Designing a minibinder for a DUF4287 domain-containing protein from Actinomycetes

Target sequence: MVKSSSTAAVAAATGRSWEDWVELLDREGARELKHTAIARLTLQHMPESVEQREWWAQHAAVAYEQHAELRVPGQSCDGDFQLSTSKTVAGDKDAALEAWVALVGEREEFGGVEIEAEPSTSSTEKWRYWRVPLADGSRVALNFSDKAGGKCTVGLVHSKLDSAEAIGYWRPVWKEQLAQL

Starting binder: DLYEQAMEFAQENPGFRKIFMEFLPNPPDLFQKLIEFTEDDEELEEKLMAFMMPLFWDNPELEDEVMN

This is the structural model for those sequences.
């Protein structure tokens, strides 16, 4: 994905055009470096007058990595992938969690991948949670929270996926599952 | 590593930048303020939860400080 709005913010905050940042970092060999080394370079070249220099150095480094195609959409800085999706349902968060457990609580696999351990639930005043680790090392977590009008938002995060292709496989799986709520 | 993940999240969600700048030195305060900031914005709340859930799974002490 080539769209990024962050380069204009970097240029405005630092007083150095985005083109100048790219030329400087390319000259320093940043395309061959990992994030931490790129961030050190941006900090070394960050004008002393810039407020919050460390923040803007990190921001410029990430924007450069996206520019140089060193990062893919959906990839975390640890190299893992994740997806999220949500649905709003009628009722409160306790009812939604009960409905979810009734729907999937006996399952031993999702999307063809076995569970690694039994699902667990937990709660705070605002949130209800349901979590299951999968045998491929990925993790599925749901969160449930009350919204206005007697509704509840059901959020789902599937993290520690191996690839961007896995996102494409799992998103329709979860959309279909949530549609049954 | 937490710092890098927080900066990436803030970069993707510029509405959070001011909160990150003010509270970054104290991660529990940072996360509590982020939760408060998103209370009335379902899209931002969903993005915040997608960011926090994996971190809290790996850092239960941080989850306890923020959520309890």
């Amino acid at each position: 994905m080539v769209k990024s709005s962050s380069t204009a913010a970097v240029a405005a905050a630092t007083g150095r055009s985005w083109e100048d940042w790219v030329e400087l970092l390319d000259r320093e060999g940043a395309r061959e470096l990992k994030h931490t080394a790129i961030a050190r370079l941006t900090l070394q070249h960050m004008p002393e007058s810039v407020e919050q220099r460390e923040w803007w150095a990190q921001h410029a480094a990430v924007a450069y990595e996206q520019h140089a195609e060193l990062r893919v959409p959906g990839q975390s800085c640890d190299g893992d992938f994740q997806l999220s999706t949500s649905k709003t349902v009628a009722g409160d968060k306790d009812a939604a969690l009960e409905a979810w457990v009734a729907l999937v609580g006996e399952r031993e696999e999702f999307g063809g991948v076995e569970i690694e351990a039994e699902p667990s639930t937990s709660s705070t005043e605002k949130w209800r949670y349901w979590r299951v680790p999968l045998a491929d090392g990925s993790r599925v977590a749901l969160n449930f929270s009350d919204k206005a009008g007697g509704k509840c938002t059901v959020g789902l995060v599937h993290s520690k996926l191996d690839s961007a292709e896995a996102i494409g496989y799992w998103r329709p799986v979860w959309k279909e599952q949530l549609a049954q709520l | 590593d937490l710092y890098e993940q927080a900066m990436e999240f803030a970069q993707e969600n510029p509405g959070f930048r001011k909160i990150f700048m003010e509270f970054l030195p104290n991660p529990p305060d940072l996360f509590q303020k982020l939760i408060e900031f998103t209370e009335d914005d379902e899209e931002l709340e969903e993005k915040l939860m997608a960011f926090m859930m994996p971190l809290f799974w790996d850092n239960p002490e941080l989850e306890d400080e923020v959520m309890n």

All structures and outcomes here are computed predictions, not measurements, and real binding may differ.

1. The starting binder is the first template. Its Glu8 and Asp58 form salt bridges with target Arg71 and Arg139, and its Ala50 backbone hydrogen-bonds to target Gln82. If E8L, A50G and D58Y are made, does binding suffer? Result: Yes, predicted binding suffers. The binder cannot be placed reliably, so lost charge pairs and a helix loosened by glycine are only possible causes.

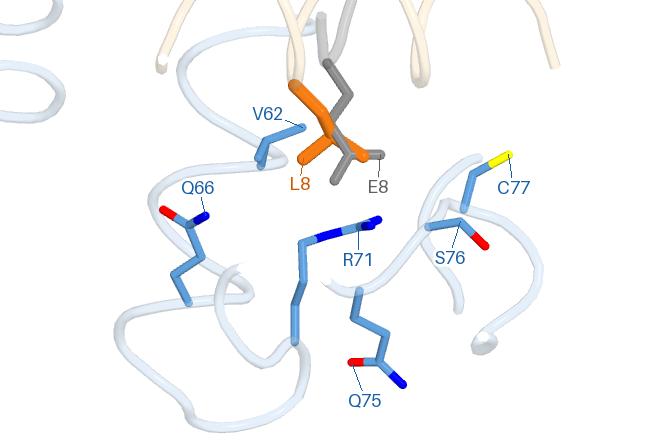
E8L near target Val62 and Arg71, with the old side chain gray, the new one orange and target residues blue. In every panel, a dashed line is a polar contact in that particular model; the discussion ignores those that don't recur across predictions.

2. Binder Glu4 touches target His35 and hydrogen-bonds to Thr36, while binder Glu8 and Asp58 make their salt bridges. What is the consequence of E4Y, E8G and D58I? Result: Reduced predicted binding, with no dependable structure. The same salt bridges are removed again, suggesting that at least one helps.

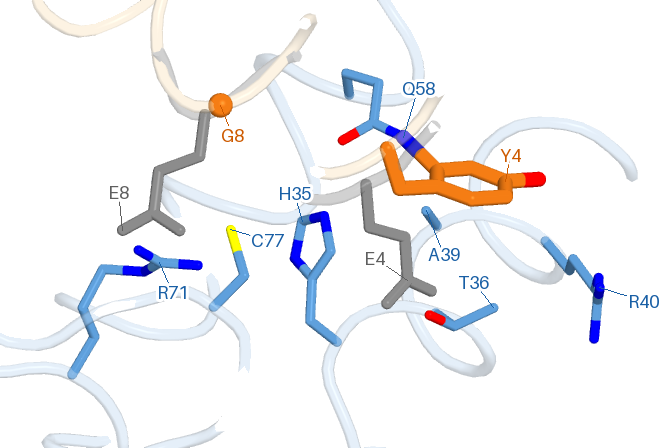
E4Y and E8G near target His35, Thr36 and Arg71.

3. Binder Asp1 lies near the like-charged target Asp78, and binder Arg17 rests against target Trp55 and Trp56. Would swapping in D1A and R17G be an upgrade? Result: No, more of a wash in the prediction. Both new residues only graze the target. Relief of repulsion may offset lost packing, or neither may matter much.

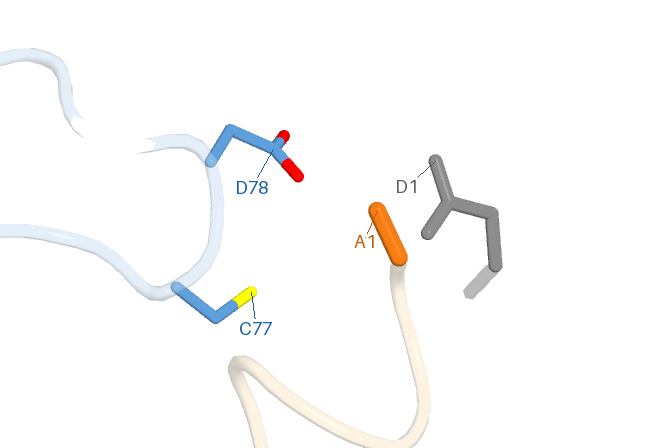
D1A near target Cys77 and Asp78.

4. Binder Met21 contacts target Gln52 and Trp55, and binder Met49 contacts target Trp127 and Asn143. Does binding survive M21A and M49L? Result: Yes, it is predicted to stay intact. Leucine keeps both partners, while alanine merely brushes target Trp55, so the bulk of binder Met21 seems dispensable.

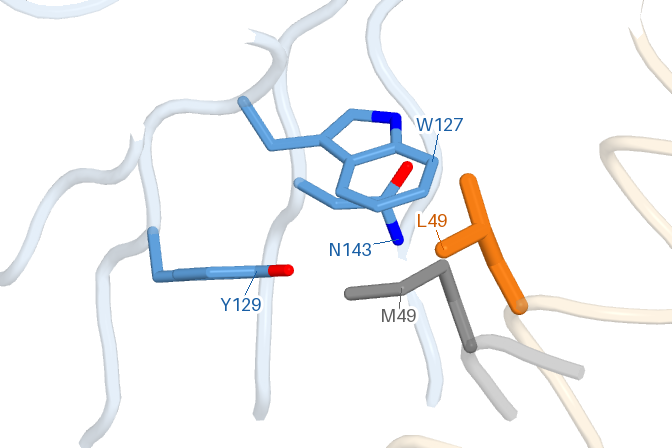
M49L near target Trp127 and Asn143.

5. Glu4, in the binder's first helix, meets target His35 and Thr36. Is E4L a change I would regret ordering? Result: Not really; predicted binding is about the same. Leucine only skims target Thr36 and Gln58, suggesting that the lost hydrogen bond contributes little.

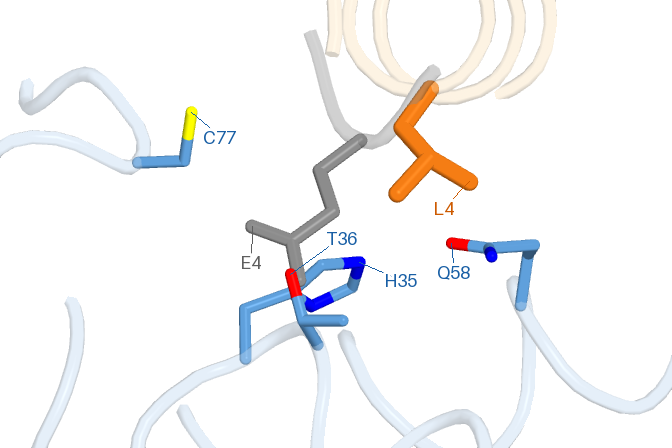
E4L near target His35, Thr36 and Gln58.

6. Binder Glu45 forms salt bridges with target Lys126 and Lys147 and, like binder Met49, touches target Trp127. Binder Glu4 leans on target His35. Would binding suffer with E4T, E45V and M49R? Result: No, it is expected to hold steady. The new Thr4 hydrogen-bonds to target His35, and Arg49 to target Asn143 and Ser145, but Val45 finds no lasting partner. Gains and losses may cancel.

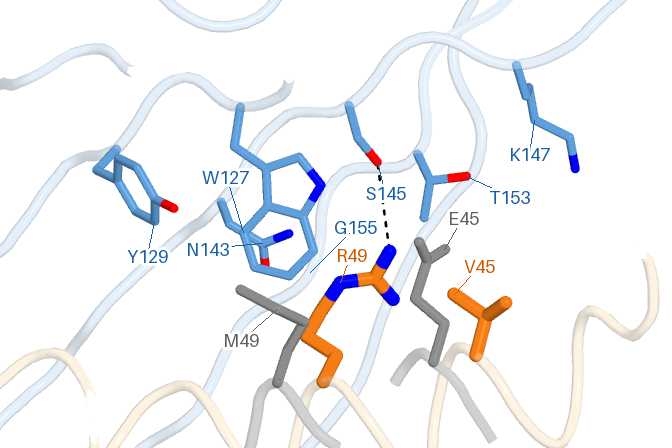
M49R and E45V near target Trp127, Asn143, Ser145 and Lys147.

7. Binder Trp57 nestles among target Arg131, Val132, Pro133, Arg139 and Ala141. Binder Gln11 hydrogen-bonds to target His59, and binder Met49 lies against target Trp127. What do Q11N, M49V and W57D do to binding? Result: Greatly reduced predicted binding, with no reliable placement. Replacing a broad aromatic ring with a small acid is a likely cause, though the changes are not separated.

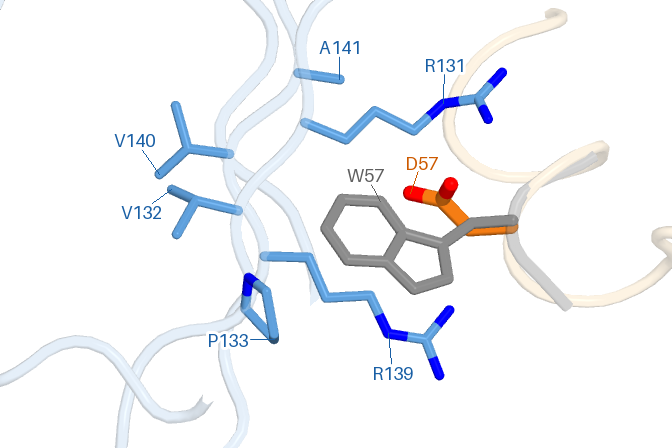
W57D near target Arg131, Pro133 and Arg139.

8. Met53, in the binder's fourth helix, covers Tyr129 and Ala141 on the target's sheet. Suppose it becomes tryptophan: is M53W an upgrade? Result: No, the prediction is roughly even. The ring reaches target Trp127, Tyr129 and Asn143 but leaves Ala141, apparently trading one patch for another.

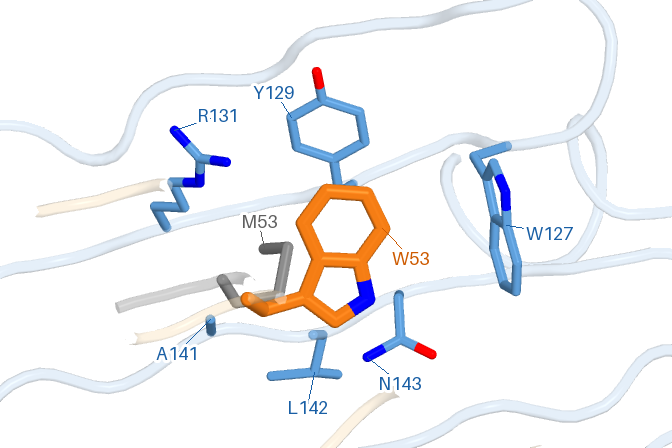
M53W near target Trp127, Tyr129 and Asn143.

9. Binder Glu4, Gln5 and Gln11 touch target His35, Cys77 and His59, respectively. Does binding survive E4N, Q5M and Q11S? Result: Yes, modelled binding holds. The first two positions largely disengage, while serine fits among target Trp55, Gln58, His59 and Val62. Binder Glu12 also pairs with target Arg71, perhaps compensating.

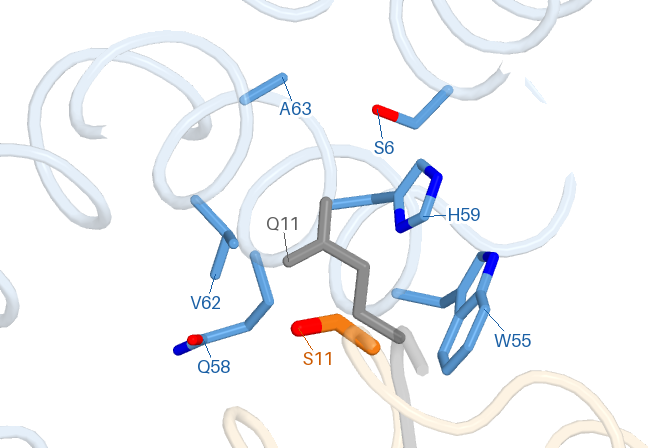
Q11S near target Trp55, His59 and Val62.

10. Binder Met21 touches target Trp55, while binder Trp57 lies against target Arg131, the salt-bridge partner of binder Glu63. Would I regret ordering M21A, W57D and E63Y? Result: Probably; predicted binding gets far worse, and the arrangement is uncertain. M21A is tolerated in design 4, whereas W57D recurs from design 7 and is the stronger suspect. E63Y may contribute.

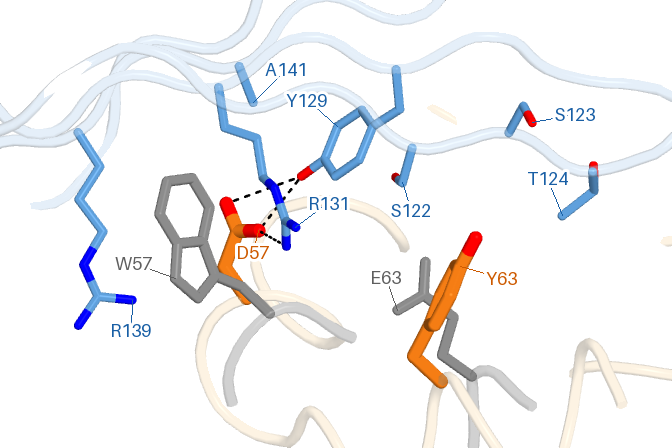
W57D and E63Y near target Tyr129, Arg131 and Arg139.

11. Binder Met49 sits against target Trp127 and Asn143. If M49R is made alone, does binding suffer? Result: No, predicted binding actually improves, and this becomes the template. Arginine keeps both contacts, reaches target Thr153 and hydrogen-bonds to target Asn143 and Ser145. Its long stem probably substitutes for methionine while its tip satisfies polar neighbours. The accompanying changes in design 6 apparently mask this benefit.

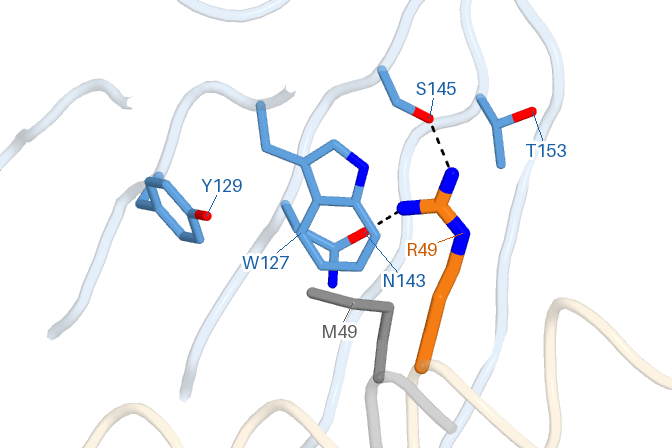
M49R near target Trp127, Asn143, Ser145 and Thr153.

12. Binder Arg49 now holds that network, binder Phe56 grazes target Trp127 and Arg131, and binder Glu39 has no regular partner. What follows from E39Y, R49V and F56V? Result: Sharply reduced predicted binding, without a trustworthy structure. Valine cannot make arginine's side-chain hydrogen bonds, and two branched valines may unsettle the helix.

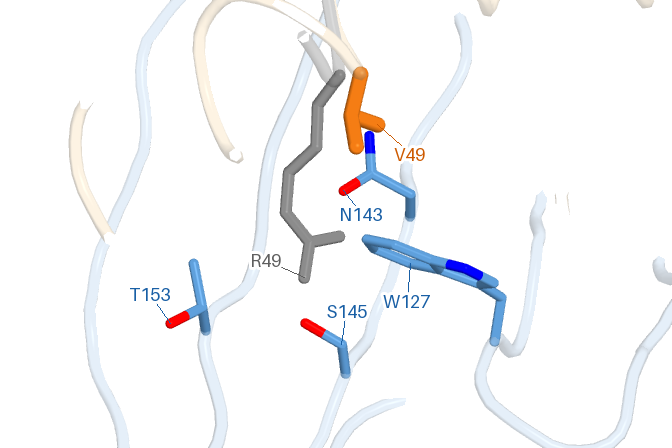
R49V near target Trp127, Asn143 and Ser145.

13. Binder Glu46 hydrogen-bonds to target Ser86 and the Thr85 backbone, and binder Pro54 touches target Val157. Would E46I with P54Q be an upgrade? Result: No, a large predicted downgrade, with no clear placement. Isoleucine cannot replace those hydrogen bonds, and glutamine may suit the nonpolar contact poorly.

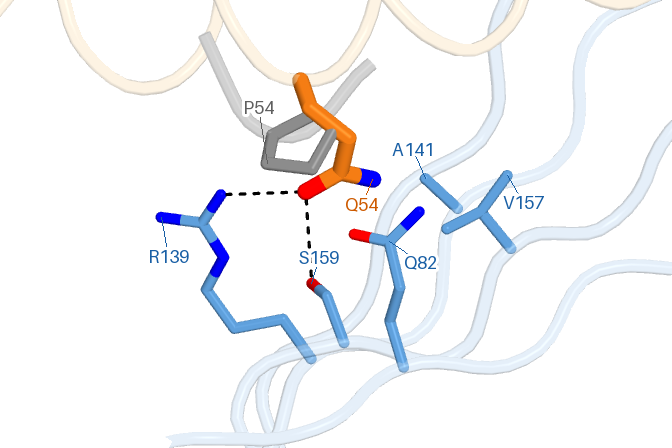
P54Q near target Gln82, Val157 and Ser159.

14. Binder Glu8 pairs with target Arg71, while binder Gln11 and Met21 touch target His59 and Gln52, respectively. Does binding survive E8W, Q11V and M21Q? Result: Yes, and it is predicted to improve; all three enter the template. Tryptophan lies against target Val62, Glu65 and Arg71, and valine against His59 and Val62. Glutamine hydrogen-bonds to target Gln52 and touches Trp55. Broader packing may repay the lost salt bridge, but no change can claim the credit alone.

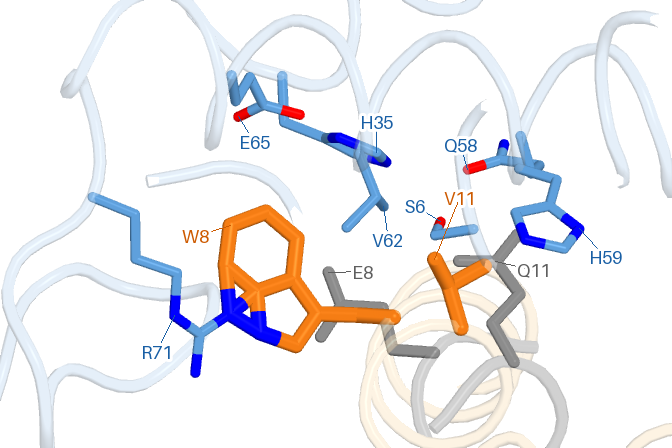
E8W and Q11V near target His59, Val62 and Arg71.

15. Ile35, in the binder's third helix, makes no consistent target contact, and binder Pro54 rests on target Val157. Would I regret ordering I35M and P54V? Result: No, predicted binding improves, and both join the template. Methionine reaches target Lys126, while valine makes only glancing contact. Binder Glu46 and Ala50 settle against target Ser86 and Val157, although some other contacts vanish. Removing proline may let the helix seat better, but the two effects are not isolated.

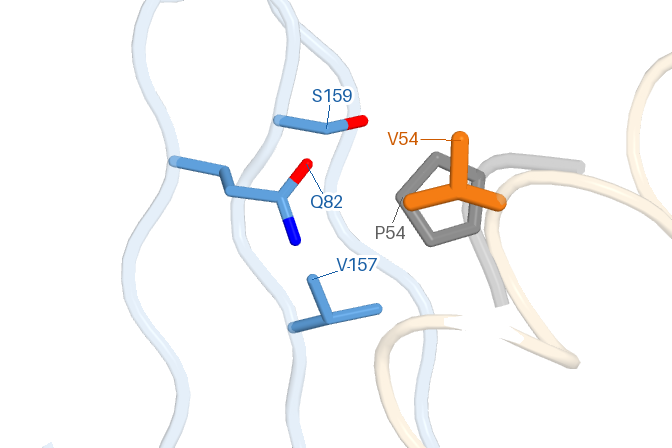
P54V near target Gln82, Val157 and Ser159.

16. Binder Glu46 hydrogen-bonds to target Ser84 and Ser86, and binder Met53 spans target Trp127, Tyr129, Ala141, Asn143 and Val157. Would binding suffer with E46Q and M53A? Result: Yes, predicted binding suffers badly. Glutamine retains only a bond to target Ser86, and alanine touches only Val157. Backbone bonds from binder Val66 and Met67 also disappear. Lost packing and a thinner polar network could both contribute.

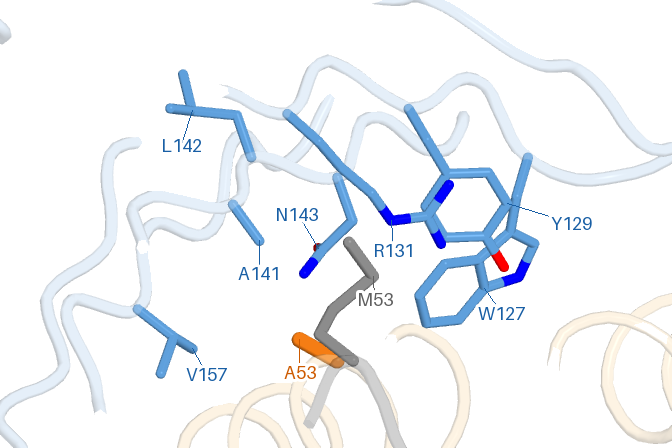
M53A near target Trp127, Tyr129, Ala141 and Val157.

Design 15 is the best overall and is predicted to bind far better than the start. It carries E8W, Q11V, M21Q, I35M, M49R and P54V, and its interface is modelled with confidence.

Final binder: DLYEQAMWFAVENPGFRKIFQEFLPNPPDLFQKLMEFTEDDEELEEKLRAFMMVLFWDNPELEDEVMN

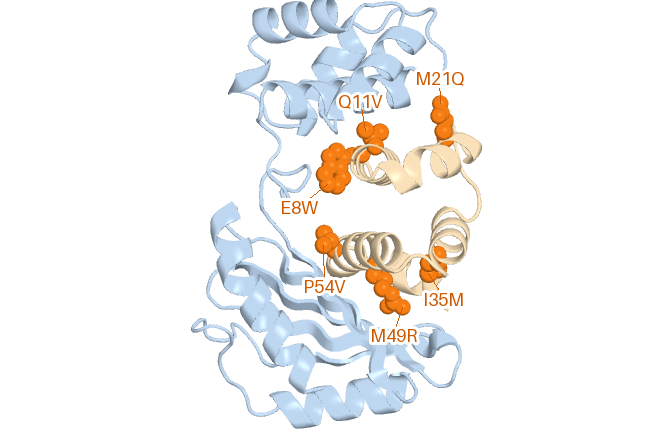
The final complex, with the target pale blue, the binder pale orange and changed side chains as orange spheres.

The predictions favor a binder whose fourth helix covers the target's sheet with both polar and nonpolar groups. Binder position 49 does best with arginine, which reaches target Asn143 and Ser145. Grouped changes suggest keeping Glu46 for target Ser84 and Ser86, a large hydrophobic residue at 53, and Trp57 against target Arg131 and Arg139. Binder Met35 and Val54 are favored as a pair.

On the target's helical face, around Trp55, His59 and Val62, the predictions favor the binder's aromatic Trp8, small nonpolar Val11 and polar Gln21 together. In the final model, binder Glu12, Glu42, Asp58 and Glu63 supply negative charges for target Arg71, Lys147, Arg139 and Arg131, respectively. Binder positions 1, 4 and 5 appear tolerant. The choices to avoid, though each is seen only alongside other changes, are valine at 49, alanine at 53, aspartate at 57 and replacement of Glu46 or Asp58.